Substitutions in a minibinder against YebG

The target was damage-inducible protein YebG from Gammaproteobacteria.

Target sequence: MAVEIEYVVVRNGEKKMTFASKKEAEAWDKMLDMAEALSDWLAESPVELDEAQREALGLFFAERKEDLQNLLRGGKRPDPEPKKTKGELKAVDAA

Starting binder sequence: SNEEEDIKLLIYLFLLLAEEAQNGSEEAIELAKPAIESFSKSENEALRRAGRALQKILDEIENS

Co-folded model of the target and the binder:
Amino acid sequence: MAVEIEYVVVRNGEKKMTFASKKEAEAWDKMLDMAEALSDWLAESPVELDEAQREALGLFFAERKEDLQNLLRGGKRPDPEPKKTKGELKAVDAA
Amino acid sequence: SNEEEDIKLLIYLFLLLAEEAQNGSEEAIELAKPAIESFSKSENEALRRAGRALQKILDEIENS
Repeated sequence: MAVEIEYVVVRNGEKKMTFASKKEAEAWDKMLDMAEALSDWLAESPVELDEAQREALGLFFAERKEDLQNLLRGGKRPDPEPKKTKGELKAVDAA
Repeated sequence: SNEEEDIKLLIYLFLLLAEEAQNGSEEAIELAKPAIESFSKSENEALRRAGRALQKILDEIENS
């Protein structure tokens, strides 16, 4: 018999996913935050998509945020960014 | 101003989607289809051009 620890991501009062690692659970939760932000941004865009399509696209892009960052960096000059000290980090690999 | 930046970002995101489709992602293909229809109907010329480019990529994937 063994003791196991599980980290449960809960959103809107519902269990969504269980992880053995706190780090993985927190990363997944942040990925879902990004997916929601992207979905909301798409709703304001001139592209006509229904809610389900926006949510699916938001998740798709959020799951691939590293590829998105690499694409933006590979084709562009780095932008100088003002220093930020707020408590949240976006997936940061700015130059 | 803001709309122009949003349009550029939209095109950029959907080029990433197309790259994933070319790499074999069925999910990317299915997600791209409704967006292509919307791009092609847009009053914005850049979005219409992007829609045509995306459709061409999907056609080539299905024909290869």

Every structure and change in binding described here was predicted by computation, and none was measured.

The first trial changed the starting binder from L to M at position 31 and from P to A at position 34. Predicted affinity fell sharply. In the parent sequence, the best design so far, L31 lay against target A56, L57 and F60, and P34 against target L49 and Q53. The variant could not be placed reliably, so its contacts were unknown.

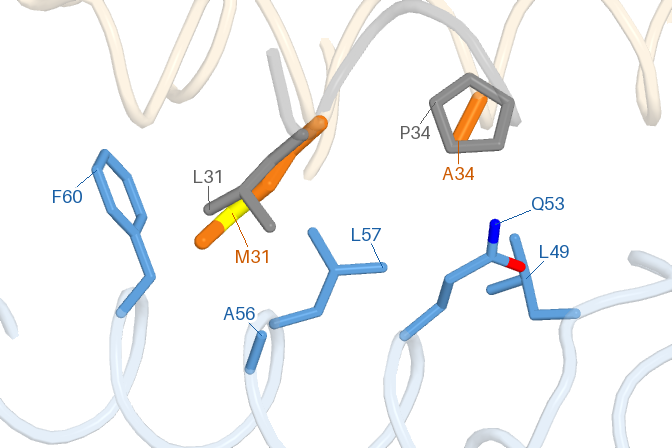
L to M at position 31 and P to A at position 34, overlaid on the parent pose, with old side chains gray, new ones orange and target L49, Q53, L57 and F60 blue. Dashes in these pictures mark polar contacts in a single prediction; a bond that most other predictions lack is treated as absent in the text.

The second trial combined L to V at position 10 with F to Y at position 14, and the predicted effect was strongly negative. Binder L10 had touched target W41 and loop residues S45, P46 and V47, while F14 had met target L57. No dependable pose emerged, but valine may have fallen short, or the tyrosine hydroxyl may have suited its nonpolar neighbor poorly.

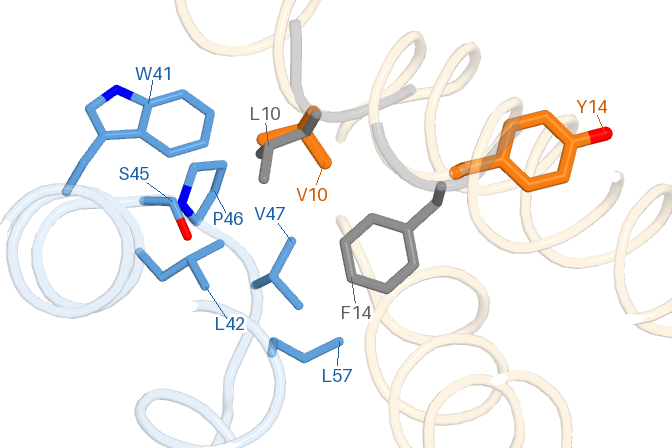
L to V at position 10 and F to Y at position 14, overlaid near target W41, V47 and L57.

With A to Y at position 28 and P to G at position 34, the third trial was far inferior by the score. Binder A28 had sat against target F60, where a tyrosine ring might not fit, and glycine could have loosened the second helix. Without a trustworthy model, both explanations remained tentative.

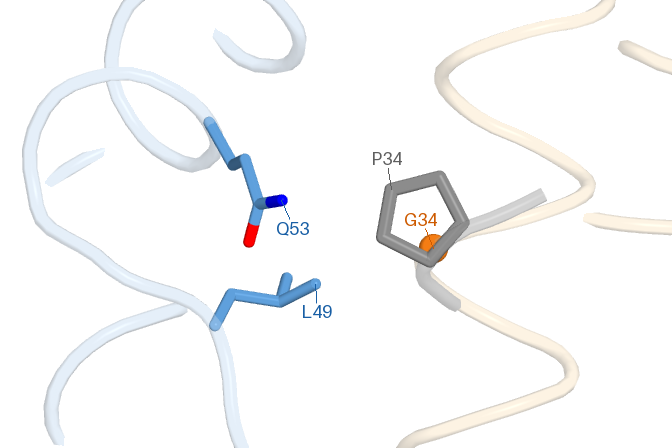
P to G at position 34, overlaid near target L49 and Q53.

The fourth trial introduced A to S at position 28 and L to W at position 31. The modelled interface deteriorated greatly. Both original residues had contacted target F60, so added polarity or bulk may have disturbed the fit around that ring, although the variant's placement was uncertain.

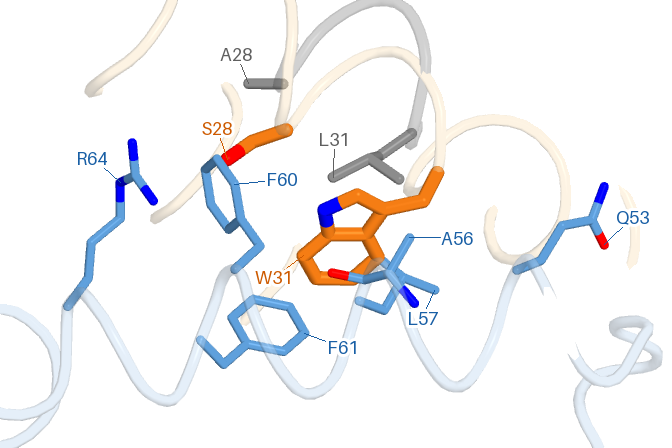
A to S at position 28 and L to W at position 31, overlaid near target A56, L57 and F60.

In the fifth trial, L to N at position 13 accompanied E to K at position 20, and predicted affinity fell steeply. Binder L13 had nestled among target W41, F61 and L68, a hydrophobic setting ill suited to asparagine. Lysine might have relieved repulsion between binder E20 and target D67, but no reliable pose was available to show it.

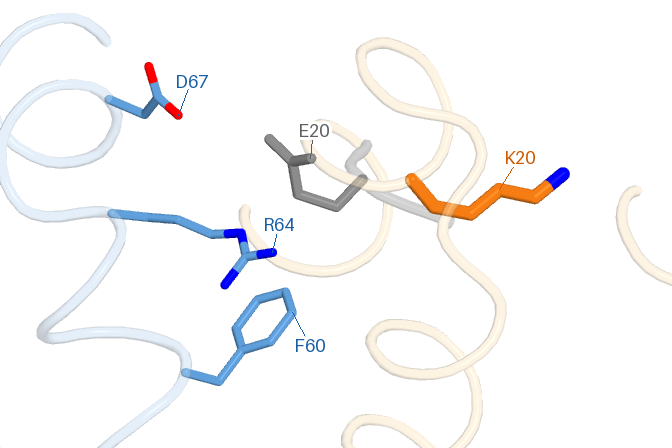
E to K at position 20, overlaid near target F60, R64 and D67.

The sixth trial, L to I at position 10 with P to Q at position 34, had a negative predicted effect. The new contacts could not be established. Isoleucine branches closer to the backbone than leucine and may have fitted target W41 and the nearby loop less well, though the glutamine could also have been responsible.

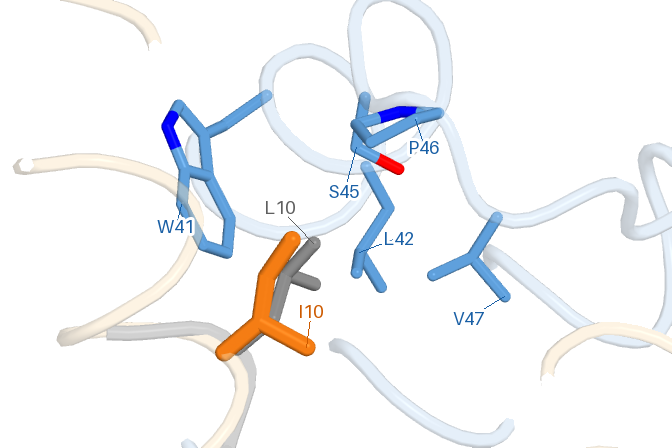
L to I at position 10, overlaid near target W41, P46 and V47.

The seventh trial paired L to V at position 31 with S to Y at position 38. It was much inferior by the score and gave no convincing pose. Binder S38 had touched target V47 and hydrogen-bonded to the backbone of target E48. Tyrosine perhaps crowded that loop, while valine offered less reach toward target L57 and F60.

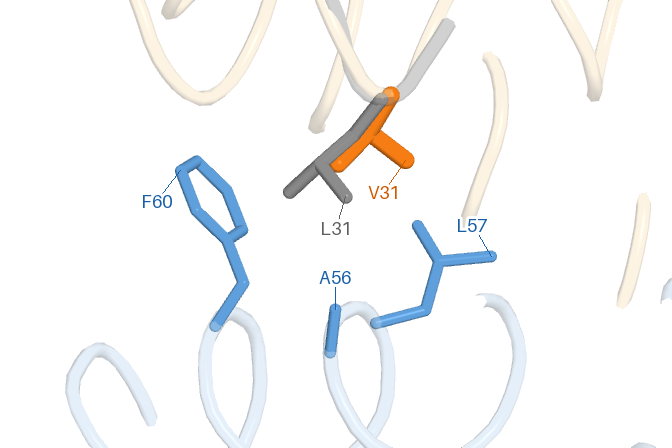
L to V at position 31, overlaid near target A56, L57 and F60.

After F to I at position 14 and L to N at position 16 in the eighth trial, the modelled interface deteriorated severely. Binder F14 had met target L57, and L16 had rested on target D67, L68 and L71. Loss of hydrophobic surface was a plausible cause, but the binding geometry was unresolved.

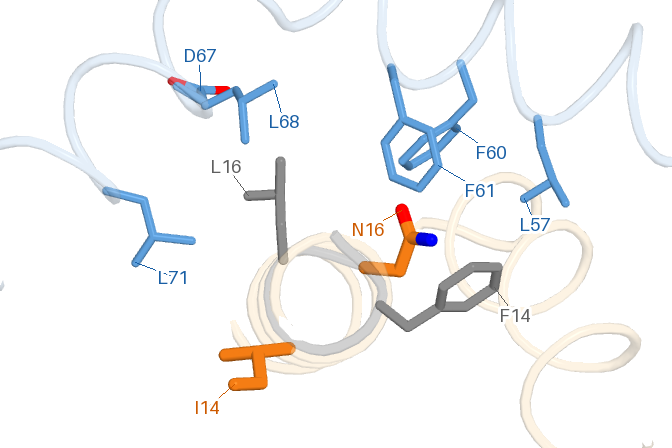
F to I at position 14 and L to N at position 16, overlaid near target L57, L68 and L71.

The ninth trial brought L to W at position 16 and L to S at position 31. Predicted affinity fell a long way, and the starting design remained the parent sequence. Serine probably could not cover target L57 and F60 as leucine had, and tryptophan may have been too large beside target L68 and L71. The modelled complex was too uncertain to decide.

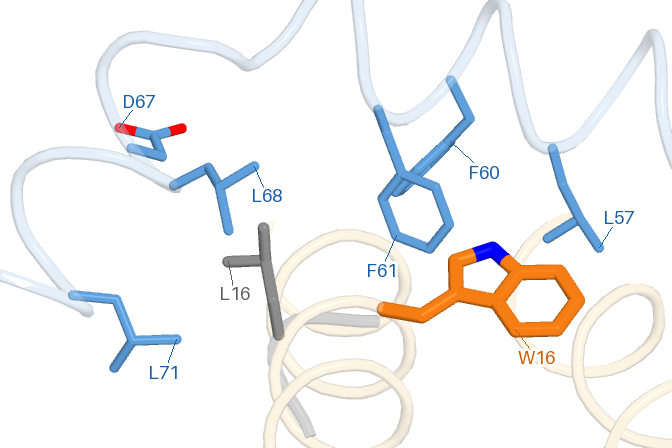
L to W at position 16, overlaid near target F61, D67, L68 and L71.

The tenth trial combined Y to H at position 12 with L to F at position 16. Predicted affinity rose greatly. Binder F16 kept leucine's contacts with target D67, L68 and L71 and added F61 and R64, suggesting that the ring filled the site more fully. Binder H12 retained tyrosine's contact with target L72 but not K76, and binder E20 no longer lay near the like charge of target D67. Neither substitution was tested alone, and both entered the parent sequence.

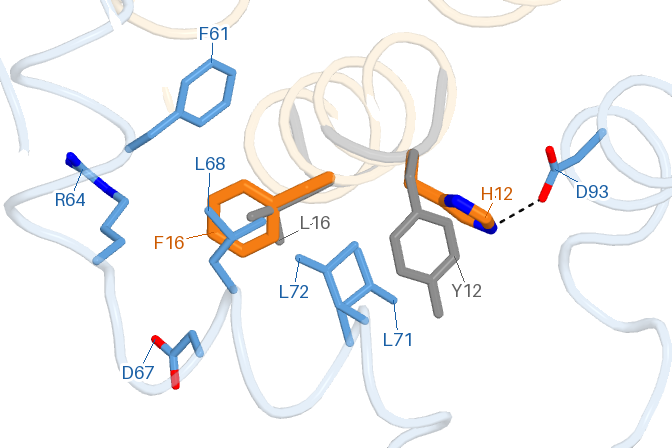
Y to H at position 12 and L to F at position 16 near target F61, R64, L68 and L72, with the old binder overlaid on the new pose.

In the eleventh trial, F to A at position 14 came with S to A at position 38, and the modelled interface improved. Binder A14 only grazed target L89, while A38 exchanged serine's contacts with target V47 and E48, including the hydrogen bond, for L49. Elsewhere, binder L15 gained target L71 and K86, and D6 recovered a hydrogen bond to target W41 seen in the starting design. The small, helix-favoring alanines may have let the binder settle differently. Both were carried forward.

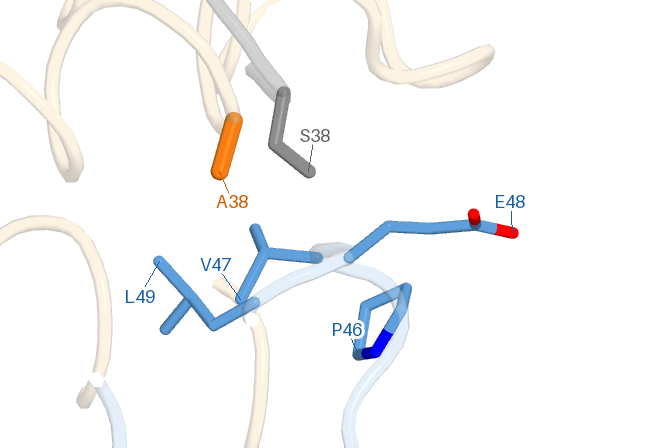
S to A at position 38 beside target V47, E48 and L49.

The twelfth trial made E to D at position 20 and A to M at position 46, with a strongly negative predicted effect. Binder E20 lay near target D67 again in this parent sequence, whereas D20 formed a salt bridge with target R64 and still touched F60. Either residue at position 46 merely brushed target V92. These local contacts did not explain the decline, which may have reflected binder L15 losing target L71, K86 and K90.

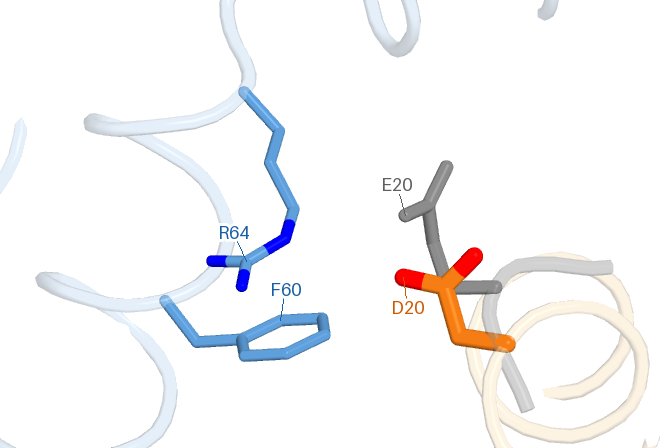
E to D at position 20 beside target F60 and R64.

The thirteenth trial, D to R at position 6 with L to M at position 13, was far inferior by the score. Binder R6 touched target W41 and S45 but lacked aspartate's hydrogen bond to W41. Binder M13 kept target W41 and F61 but lost L68, perhaps fitting the hydrophobic cluster less snugly. Binder I11 and H12 also parted from target D93, and L15 from target K86.

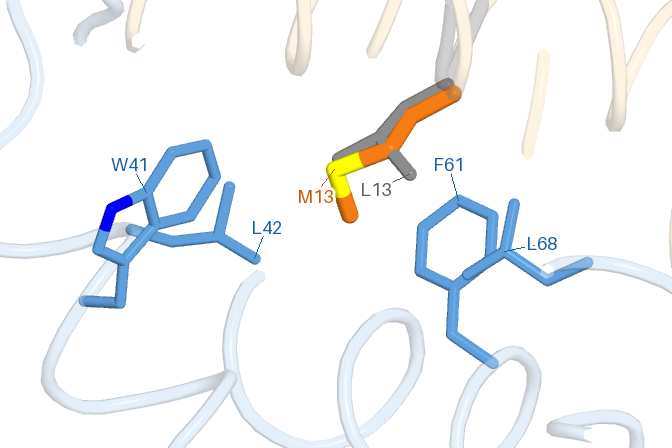
L to M at position 13 among target W41, F61 and L68.

With L to E at position 54 and K to H at position 56 in the fourteenth trial, predicted affinity fell. Binder K56 had contacted target T85 and formed a salt bridge with E88, while L54 had skimmed target L89. Neither replacement held a lasting contact, and the same links to target D93 and K86 disappeared as in the previous trial. Histidine, being mostly uncharged, probably replaced lysine poorly, and glutamate may have unsettled the third helix.

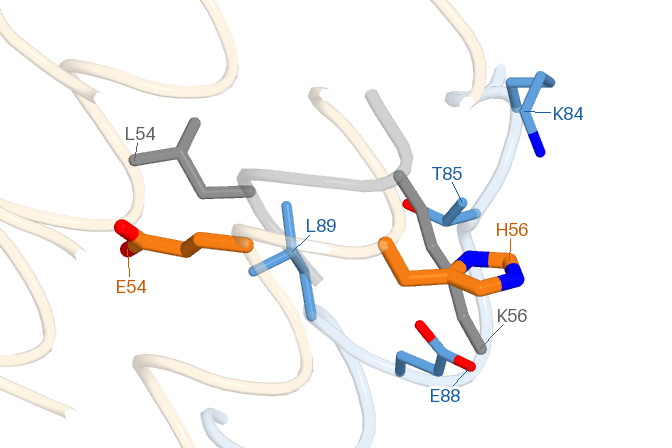
L to E at position 54 and K to H at position 56 near target T85, E88 and L89.

The fifteenth trial repeated D to R at position 6, now with P to I at position 34. Predicted affinity was essentially unchanged, and the parent sequence was retained. Binder I34 touched target Q53 as proline had. Binder R6 formed a salt bridge with target E44 and a hydrogen bond to the W41 backbone, possibly offsetting the loss of target W41 by binder L13 and of target L57 by binder L17. This tolerance of arginine suggested, without proving, that methionine had been the greater burden in the thirteenth trial.

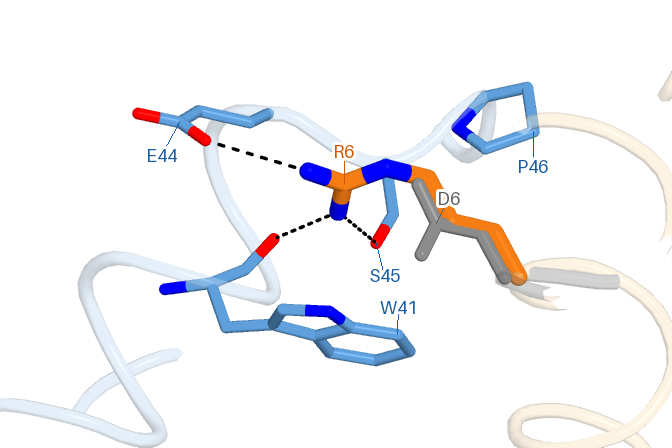
D to R at position 6 beside target W41, E44 and P46.

The sixteenth trial joined H to K at position 12 with A to G at position 53. The predicted effect was roughly neutral, and neither substitution was kept. Binder K12 still touched target L72 but lacked histidine's hydrogen bond to D93, and G53 gave up alanine's contact with target L89. Other contacts with target T85 and K86 also vanished, so the contacts did not explain the level outcome.

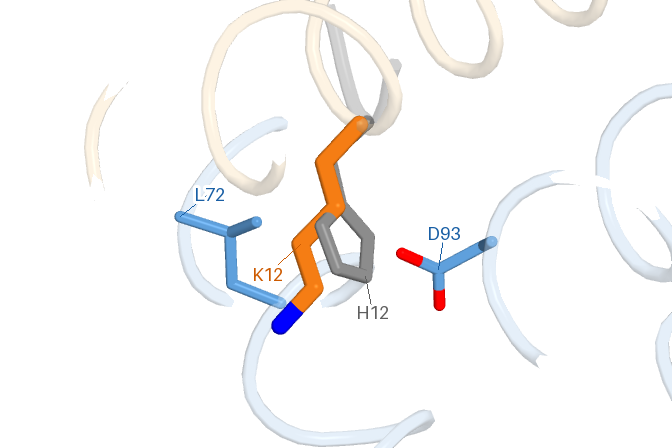
H to K at position 12 beside target L72 and D93.

The best design overall came from the eleventh trial and was far superior to the start by the score. It carried Y to H at position 12, F to A at position 14, L to F at position 16 and S to A at position 38.

Final binder sequence: SNEEEDIKLLIHLALFLAEEAQNGSEEAIELAKPAIEAFSKSENEALRRAGRALQKILDEIENS

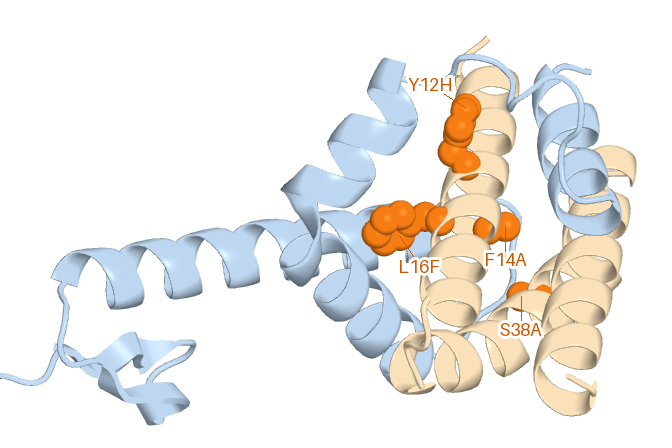
The final complex, with the target pale blue, the binder pale orange and the substituted side chains as orange spheres.

The predictions favored a closely fitted hydrophobic face on the binder. L10 and L13 covered target W41, L13 and F16 shared target F61 and L68, and L17, A28 and L31 surrounded target F60. The preferred combination had leucine at positions 10, 13 and 31, phenylalanine at 16 and small residues at 14, 28 and 38. At the edges, binder L15 reached target L71 and K86, and a positive side chain at position 56 paired with target E88. Binder positions 6, 12, 34 and 53 tolerated some change.

Because substitutions came in pairs, the cautions were inferences. The predictions disfavored variants with polar residues at binder positions 13, 16 or 31, valine or isoleucine at 10, altered size or shape at 31, or large rings at 28 or 38. They also disfavored the variant with a shorter acid at position 20, despite its new salt bridge.